Engineer: The target is a Roadblock/LAMTOR2 domain-containing protein from Amantichitinum ursilacus: MATVRQLMQEVIGQLFDRVSETRAALVSTADGMPLVSRFDTETDNNRVSAIFSSLLAVCETASKEINAGACQRAVVCADHANIVMVRIHLKGRVFTLALAFDADLMLGTALRTTTDLAQRIEQALAVAMPA

The starting design is a 92-residue minibinder: SKDEKLAKEVKKIIKELEKLYKKYKGNMSDKDKKKFKKHMKSLKKLLKEYKEAIKQAKKDGNTPKDQARLALVAFLIEVEIMGLNAIIKNNQ

Here is the predicted structure of the unmutated complex.
């Protein structure tokens, strides 16, 4: 059985192969520490992980402040890319999945692709866990 | 075995983290103290689960399901240790 990191790396690799618009992928802890990453360019993984985790935490706070409930996802729409951030839940622990796509990829597709990847990771690891 | 060696190493790491907590807790905010204690409790529970998974794997003949369980619990142990180390480093 491959390690959890290897599983995440494999699933991310498959995404890069199938969706040419994929620019970056990052999985990090809730505290913003990088676990798995793949970027097209040289990037400070620690800084980016901390920034995205902080952004998602602020979004969660905003949602709670206006009684909107738990934050499901956050999106950054930039001139050249869309960044989608969602949570991965593993055995009661929360991780951040962040994917960046060229703006040429429709936002709806980016959202669905990111949600599906998070679910694939959760489901693959849930089958490995006894009750 | 490799898994038994990891369990022993995690036990050593827990002892060292508790020693470092005692040394540096005076520098910690109340938030960091609570966070450390919560993650340490979780780490100890994960070590117990890891030892149980080792016993089950020996009983089962180390099936693919046993290996997947061991891999997940080991990964979660690593994550907790990373978080505890970060708290200590920020308060040294």
């Amino acid at each position: 059985m491959a390690t959890v990191r290897q599983l995440m790396q494999e699933v991310i690799g498959q995404l890069f192969d199938r969706v040419s618009e994929t620019r970056a992928a990052l999985v990090s802890t809730a505290d913003g520490m990088p676990l798995v990453s793949r970027f097209d360019t040289e990037t400070d993984n620690n800084r980016v992980s901390a920034i995205f985790s902080s952004l998602l935490a602020v979004c969660e706070t905003a949602s709670k402040e206006i009684n909107a409930g738990a934050c499901q996802r956050a999106v950054v729409c930039a001139d050249h890319a869309n960044i989608v951030m969602v949570r991965i839940h593993l055995k009661g622990r929360v991780f951040t999945l962040a994917l960046a796509f060229d703006a040429d990829l429709m936002l709806g597709t980016a959202l669905r692709t990111t949600t599906d990847l998070a679910q694939r990771i959760e489901q693959a690891l849930a089958v490995a866990m006894p009750a | 075995s490799k898994d038994e060696k990891l369990a022993k190493e995690v036990k050593k790491i827990i002892k060292e983290l508790e020693k470092l907590y005692k040394k540096y807790k005076g520098n910690m905010s109340d938030k960091d103290k609570k966070k450390f204690k919560k993650h340490m409790k979780s780490l100890k529970k994960l070590l117990k689960e890891y030892k149980e998974a080792i016993k089950q794997a020996k009983k089962d003949g180390n099936t693919p399901k046993d290996q997947a369980r061991l891999a997940l619990v080991a990964f979660l142990i690593e994550v907790e240790i990373m978080g505890l180390n970060a708290i200590i480093k920020n308060n040294q």

Where does it sit?

Analyst: The binder's second and third helices face a hydrophobic patch that includes the target's Val4, Met33, Leu35 and Phe95, bordered by its charged Arg5, Asp31, Lys91 and Arg93. All structures here, and all verdicts on whether binding rises, falls or holds, are computed rather than measured. Each variant edits the template, meaning the best binder so far.

Engineer: What does His39 to Arg do to affinity for the target?

Analyst: It leaves predicted affinity about the same. His39 only grazes the target's Asp31, while arginine forms a salt bridge with it. That brings no clear benefit alone, so the template stays.

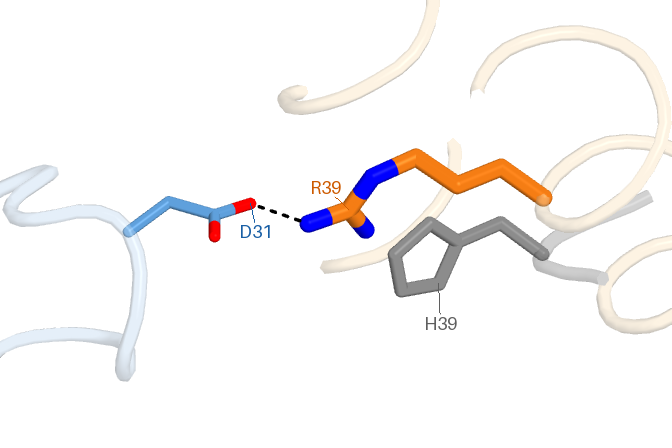
His39 to Arg beside the target's Asp31, with the old side chain gray, the new one orange and target residues blue. Each close-up shows one of several predicted models, with close polar atoms joined by dashes; only those that persist from model to model count as bonds in the text.

Engineer: How would His39 to Arg, Leu76 to Phe and Glu80 to Asp together change engagement?

Analyst: They strengthen modelled engagement, and this variant becomes the template. Leu76 rests on the target's Lys91 and Phe95, and the larger phenylalanine also reaches Leu90 and Arg93. Asp80 keeps the salt bridge to the target's Arg93, and Arg39 again pairs with its Asp31. The broader packing is a plausible cause, though no variant isolates it.

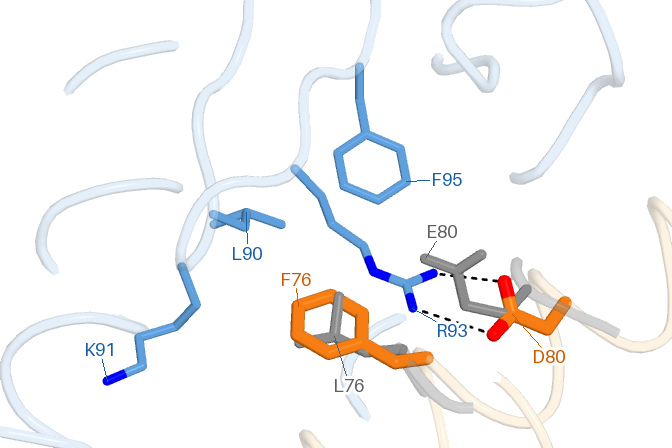
Leu76 to Phe and Glu80 to Asp, with the target's Leu90, Lys91, Arg93 and Phe95.

Engineer: Are Leu46 to Asp, Phe76 to Asp and Asp80 to Glu expected to enhance or reduce affinity?

Analyst: They are expected to reduce it sharply, with no reliable placement on the target. Leu46 only brushes the target's Arg93, and glutamate at 80 has paired with that residue before. I suspect Asp76 most, since it puts a charge where a ring meets the target's Leu90 and Phe95.

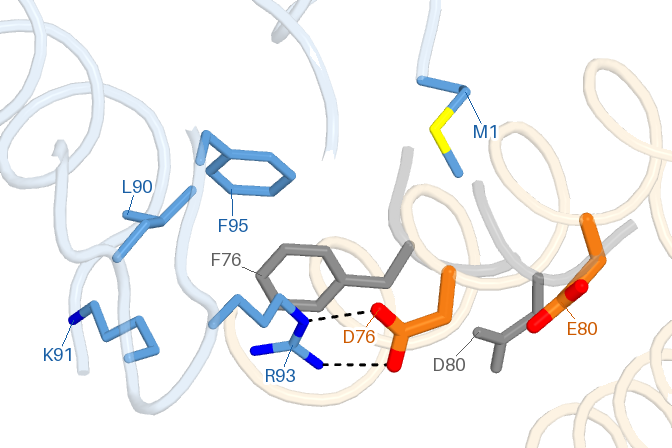
Phe76 to Asp and Asp80 to Glu, with the target's Leu90, Lys91, Arg93 and Phe95.

Engineer: Would Arg69 to Leu, Glu78 to Ala and Ala86 to Ile disrupt binding?

Analyst: Yes, severely in the prediction, which finds no convincing complex. Alanine cannot keep Glu78's salt bridge to the target's Arg5. Arg69 and Ala86 only skim the target's Met129 and Met33, respectively, but their edits may share the blame.

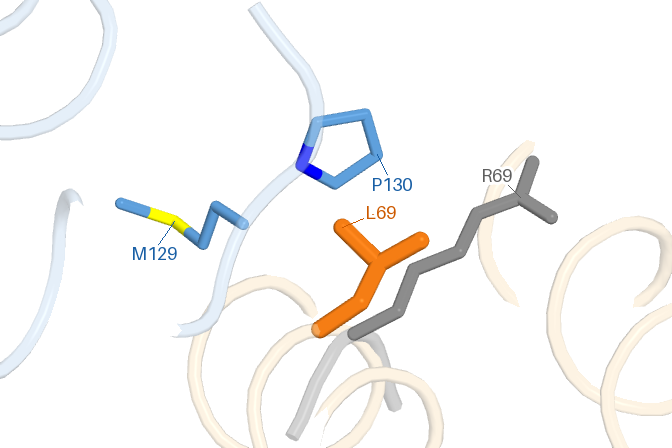
Arg69 to Leu near the target's Met129 and Pro130.

Engineer: How would binding shift with Pro64 to Ile, Lys65 to Tyr and Gly83 to Val?

Analyst: It is predicted to weaken greatly, with no dependable binding position. In the template, Lys65 lies against the target's Pro130, while Pro64 and Gly83 just touch its Met1 and Met33. Added bulk may crowd the interface, though I can't say which edit matters.

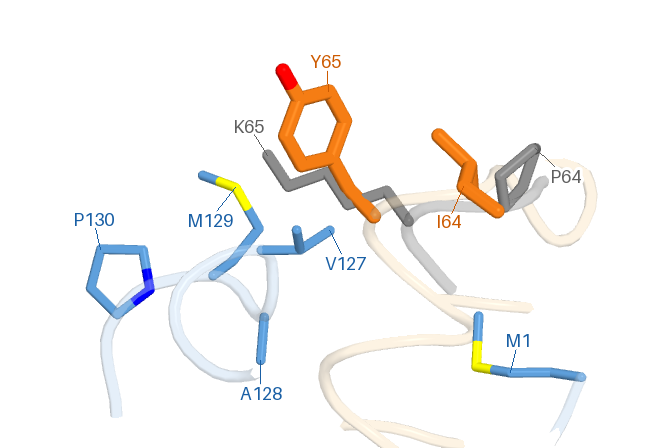
Lys65 to Tyr and Pro64 to Ile, with the target's Met1 and Val127 through Pro130.

Engineer: What does Asp80 to Arg do to binding?

Analyst: It weakens computed binding drastically, leaving no trustworthy pose. Asp80 forms a salt bridge with the target's Arg93, so reversing the charge probably turns attraction into repulsion.

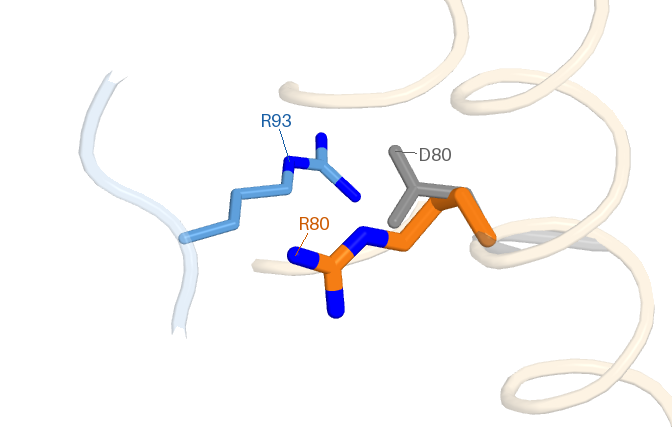
Asp80 to Arg beside the target's Arg93, with the variant laid onto the earlier design's pose.

Engineer: What happens to affinity with Ala53 to Leu?

Analyst: Predicted affinity rises, and the edit joins the template. Neither side chain has a steady target contact, and the binder's Lys65 actually leaves the target's Pro130, so contacts don't explain the gain. Leucine may improve packing between the binder's own helices.

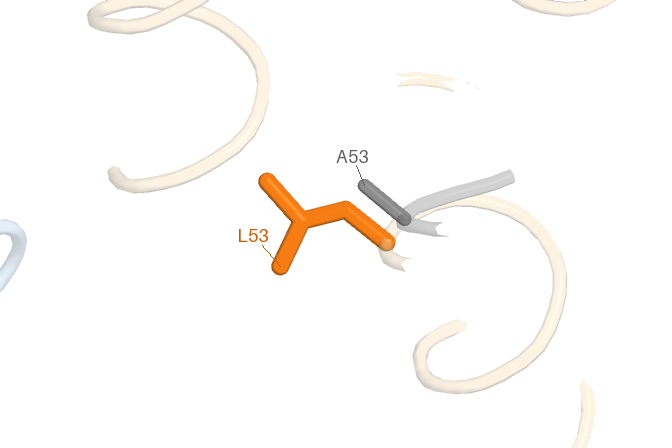
Ala53 to Leu, with no target residue close enough to be drawn.

Engineer: How would Val79 to Ile and Leu84 to Ala change engagement?

Analyst: They strengthen it in the model, and both carry forward. Val79 makes only glancing contacts, whereas isoleucine, one carbon larger, settles against the target's Leu35 and Phe95. Position 84 has no steady target contact either way. Elsewhere, the binder's Leu72 gains the target's Leu90, its Ala68 loses the target's Ala128, and its Arg39 comes near the like-charged target Arg93. Better filling at 79 is a reasonable explanation, but Ala84 may contribute.

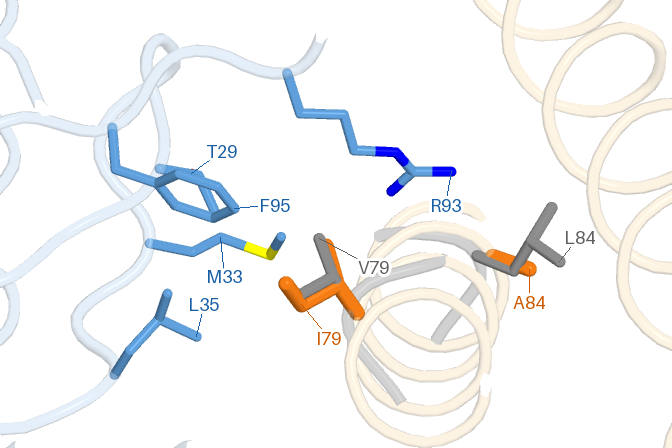
Val79 to Ile and Leu84 to Ala, with the target's Met33, Leu35 and Phe95.

Engineer: Should Ser42 to Tyr and Phe76 to Glu enhance or reduce affinity?

Analyst: A steep reduction is expected, with no credible docked structure. Ser42 hydrogen-bonds to the target's Arg93, where tyrosine may be too large. Glu76 again swaps the ring for an acid, and the target's nearby Lys91 and Arg93 apparently don't compensate. Either edit could be responsible.

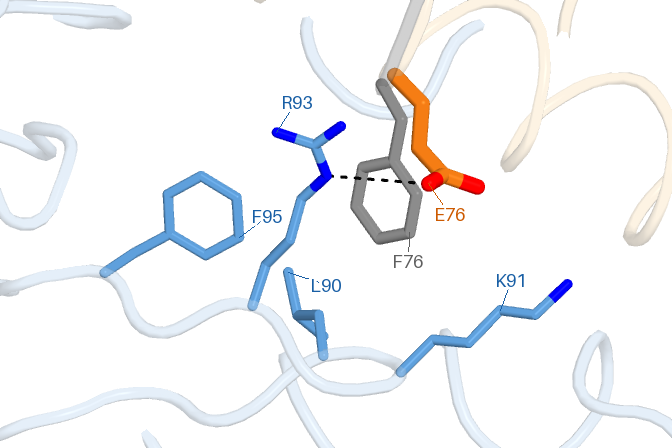
Phe76 to Glu, with the target's Leu90, Lys91, Arg93 and Phe95.

Engineer: Would Leu70 to Lys, Phe75 to Trp and Asp80 to Glu disrupt binding?

Analyst: Yes, predicted binding weakens, though the complex still forms. Phe75 nestles among the target's Val4, Arg5, Met8, Leu35 and Phe95, and tryptophan keeps all but Phe95. Glu80 retains the bridge to the target's Arg93, and position 70 makes no steady target contact. The larger ring may fit less well, but the edits aren't separated.

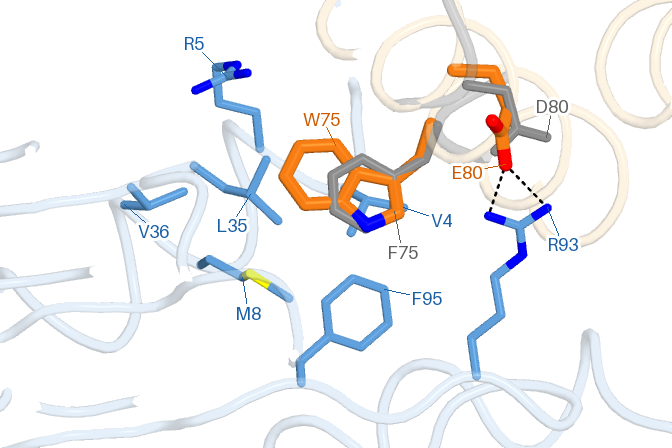
Phe75 to Trp and Asp80 to Glu, with the target's Val4, Arg5, Met8, Leu35, Arg93 and Phe95.

Engineer: How would binding shift if the binder took on Arg69 to Tyr?

Analyst: It would likely weaken a great deal, by the prediction. Arg69 now rests on the target's Ala128. Tyrosine instead lies against its Lys91 and Met129 and hydrogen-bonds to Lys91. Those contacts look useful and don't explain the drop.

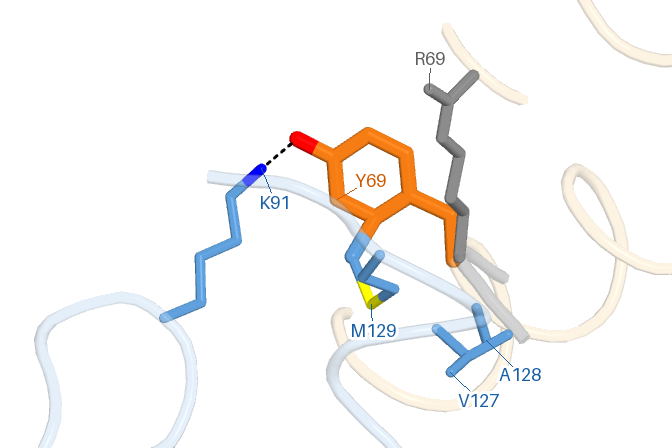
Arg69 to Tyr, with the target's Lys91, Ala128 and Met129.

Engineer: What do Glu49 to Ser and Phe76 to Leu do to binding?

Analyst: They weaken modelled binding substantially. Serine gives up Glu49's faint contact with the target's Lys91. Leu76 keeps the target's Lys91 and Arg93 but misses Leu90 and Phe95, and the binder's Phe75 loses the target's Met8. This fits a preference for the ring at 76, although Ser49 may matter too.

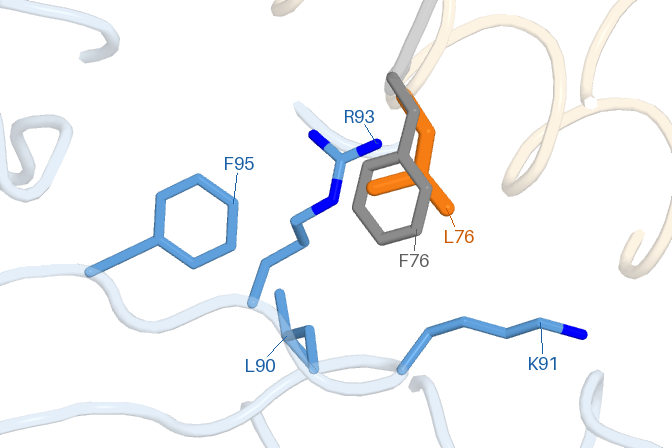
Phe76 to Leu, with the target's Leu90, Lys91, Arg93 and Phe95.

Engineer: What do Lys65 to Arg and Phe76 to Trp do to affinity?

Analyst: They lower predicted affinity heavily, and no pose is convincing. Lys65 leans on the target's Val127, and arginine preserves its charge. That makes tryptophan the likelier cause, perhaps too bulky for the space beside the target's Leu90 and Phe95.

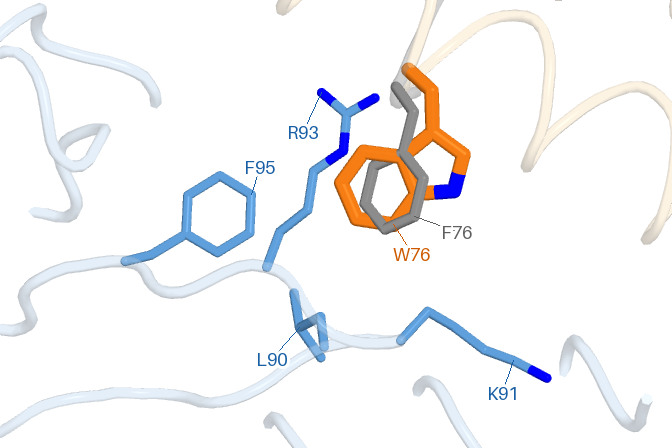
Phe76 to Trp, with the target's Leu90, Lys91, Arg93 and Phe95.

Engineer: How would Ile79 to Gln change engagement?

Analyst: It greatly weakens computed engagement. Glutamine keeps the target's Leu35 but loses Phe95, and the binder's Leu72 comes off the target's Leu90. A polar amide probably suits this hydrophobic spot poorly.

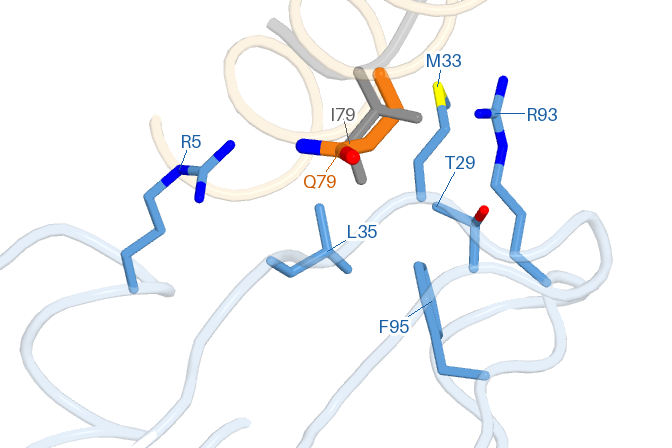
Ile79 to Gln, with the target's Met33, Leu35 and Phe95.

Engineer: Is Ile79 to Leu expected to be enhancing or reducing?

Analyst: It is expected to be strongly reducing. Leucine still meets the target's Leu35 and Phe95, but the binder's Leu72, Phe75 and Phe76 lose the target's Leu90, Met8 and Phe95, respectively, while its Ala68 regains the target's Ala128. Shape seems to matter: valine and isoleucine branch next to the backbone, while leucine branches farther out and may unseat its neighbors.

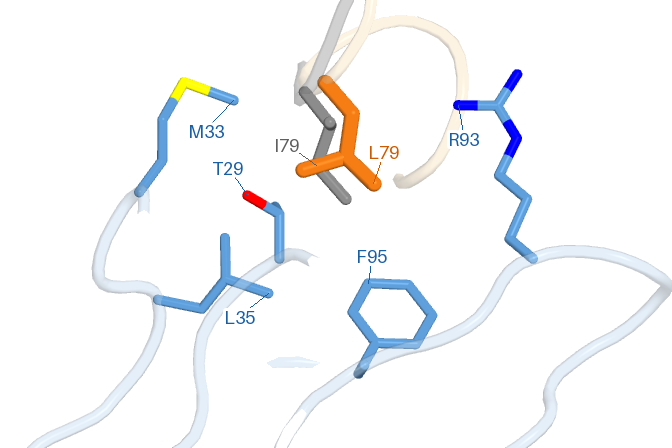
Ile79 to Leu, with the target's Met33, Leu35 and Phe95.

Engineer: Would Asp3 to Glu disrupt binding?

Analyst: No, predicted binding looks undisturbed, and the template stays. This position in the binder's first helix keeps its charge and has no steady target contact before or after.

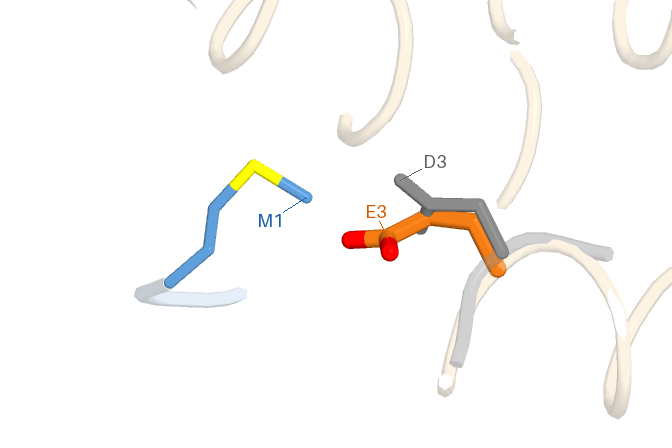
Asp3 to Glu, with the target's Met1.

Engineer: Which design comes out best overall?

Analyst: The one carrying His39 to Arg, Ala53 to Leu, Leu76 to Phe, Val79 to Ile, Glu80 to Asp and Leu84 to Ala. It is predicted to bind far better than the starting design, with a confidently modelled interface: SKDEKLAKEVKKIIKELEKLYKKYKGNMSDKDKKKFKKRMKSLKKLLKEYKELIKQAKKDGNTPKDQARLALVAFFIEIDIMGANAIIKNNQ

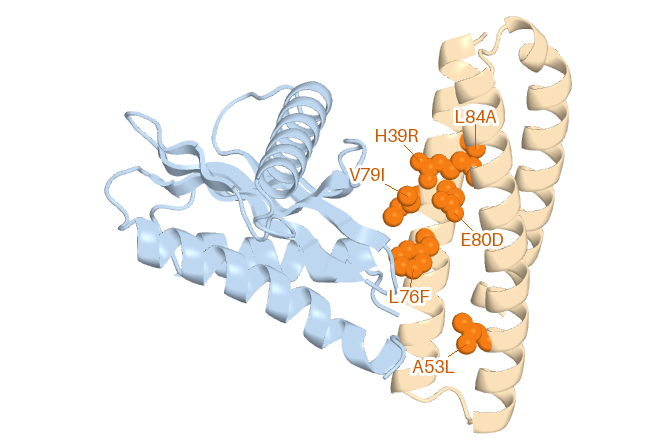
The whole final complex, with the target pale blue, the binder pale orange and side chains that differ from the start as orange spheres.

Engineer: So what does this target want from a binder?

Analyst: The predictions favor a closely fitted hydrophobic face on the binder's third helix. Phe75 sits among the target's Val4, Met8, Leu35 and Phe95, Phe76 spans its Leu90 and Phe95, and Ile79 meets its Leu35 and Phe95. The binder's Leu72 and Met82 extend that face, though neither is varied.

Around it, they favor an acid at binder position 80 for the target's Arg93. The best design also keeps Ser42 hydrogen-bonded to that arginine, Glu78 paired with the target's Arg5, and Arg39 with its Asp31, although Arg39 alone changes little. Leucine at binder position 53 helps without steadily touching the target.

The clearest things to avoid in the binder are arginine at 80, tyrosine at 69, and glutamine or leucine at 79. Tryptophan at 75, and acids, leucine or tryptophan at 76, also look unfavorable, though that evidence comes only from combined edits.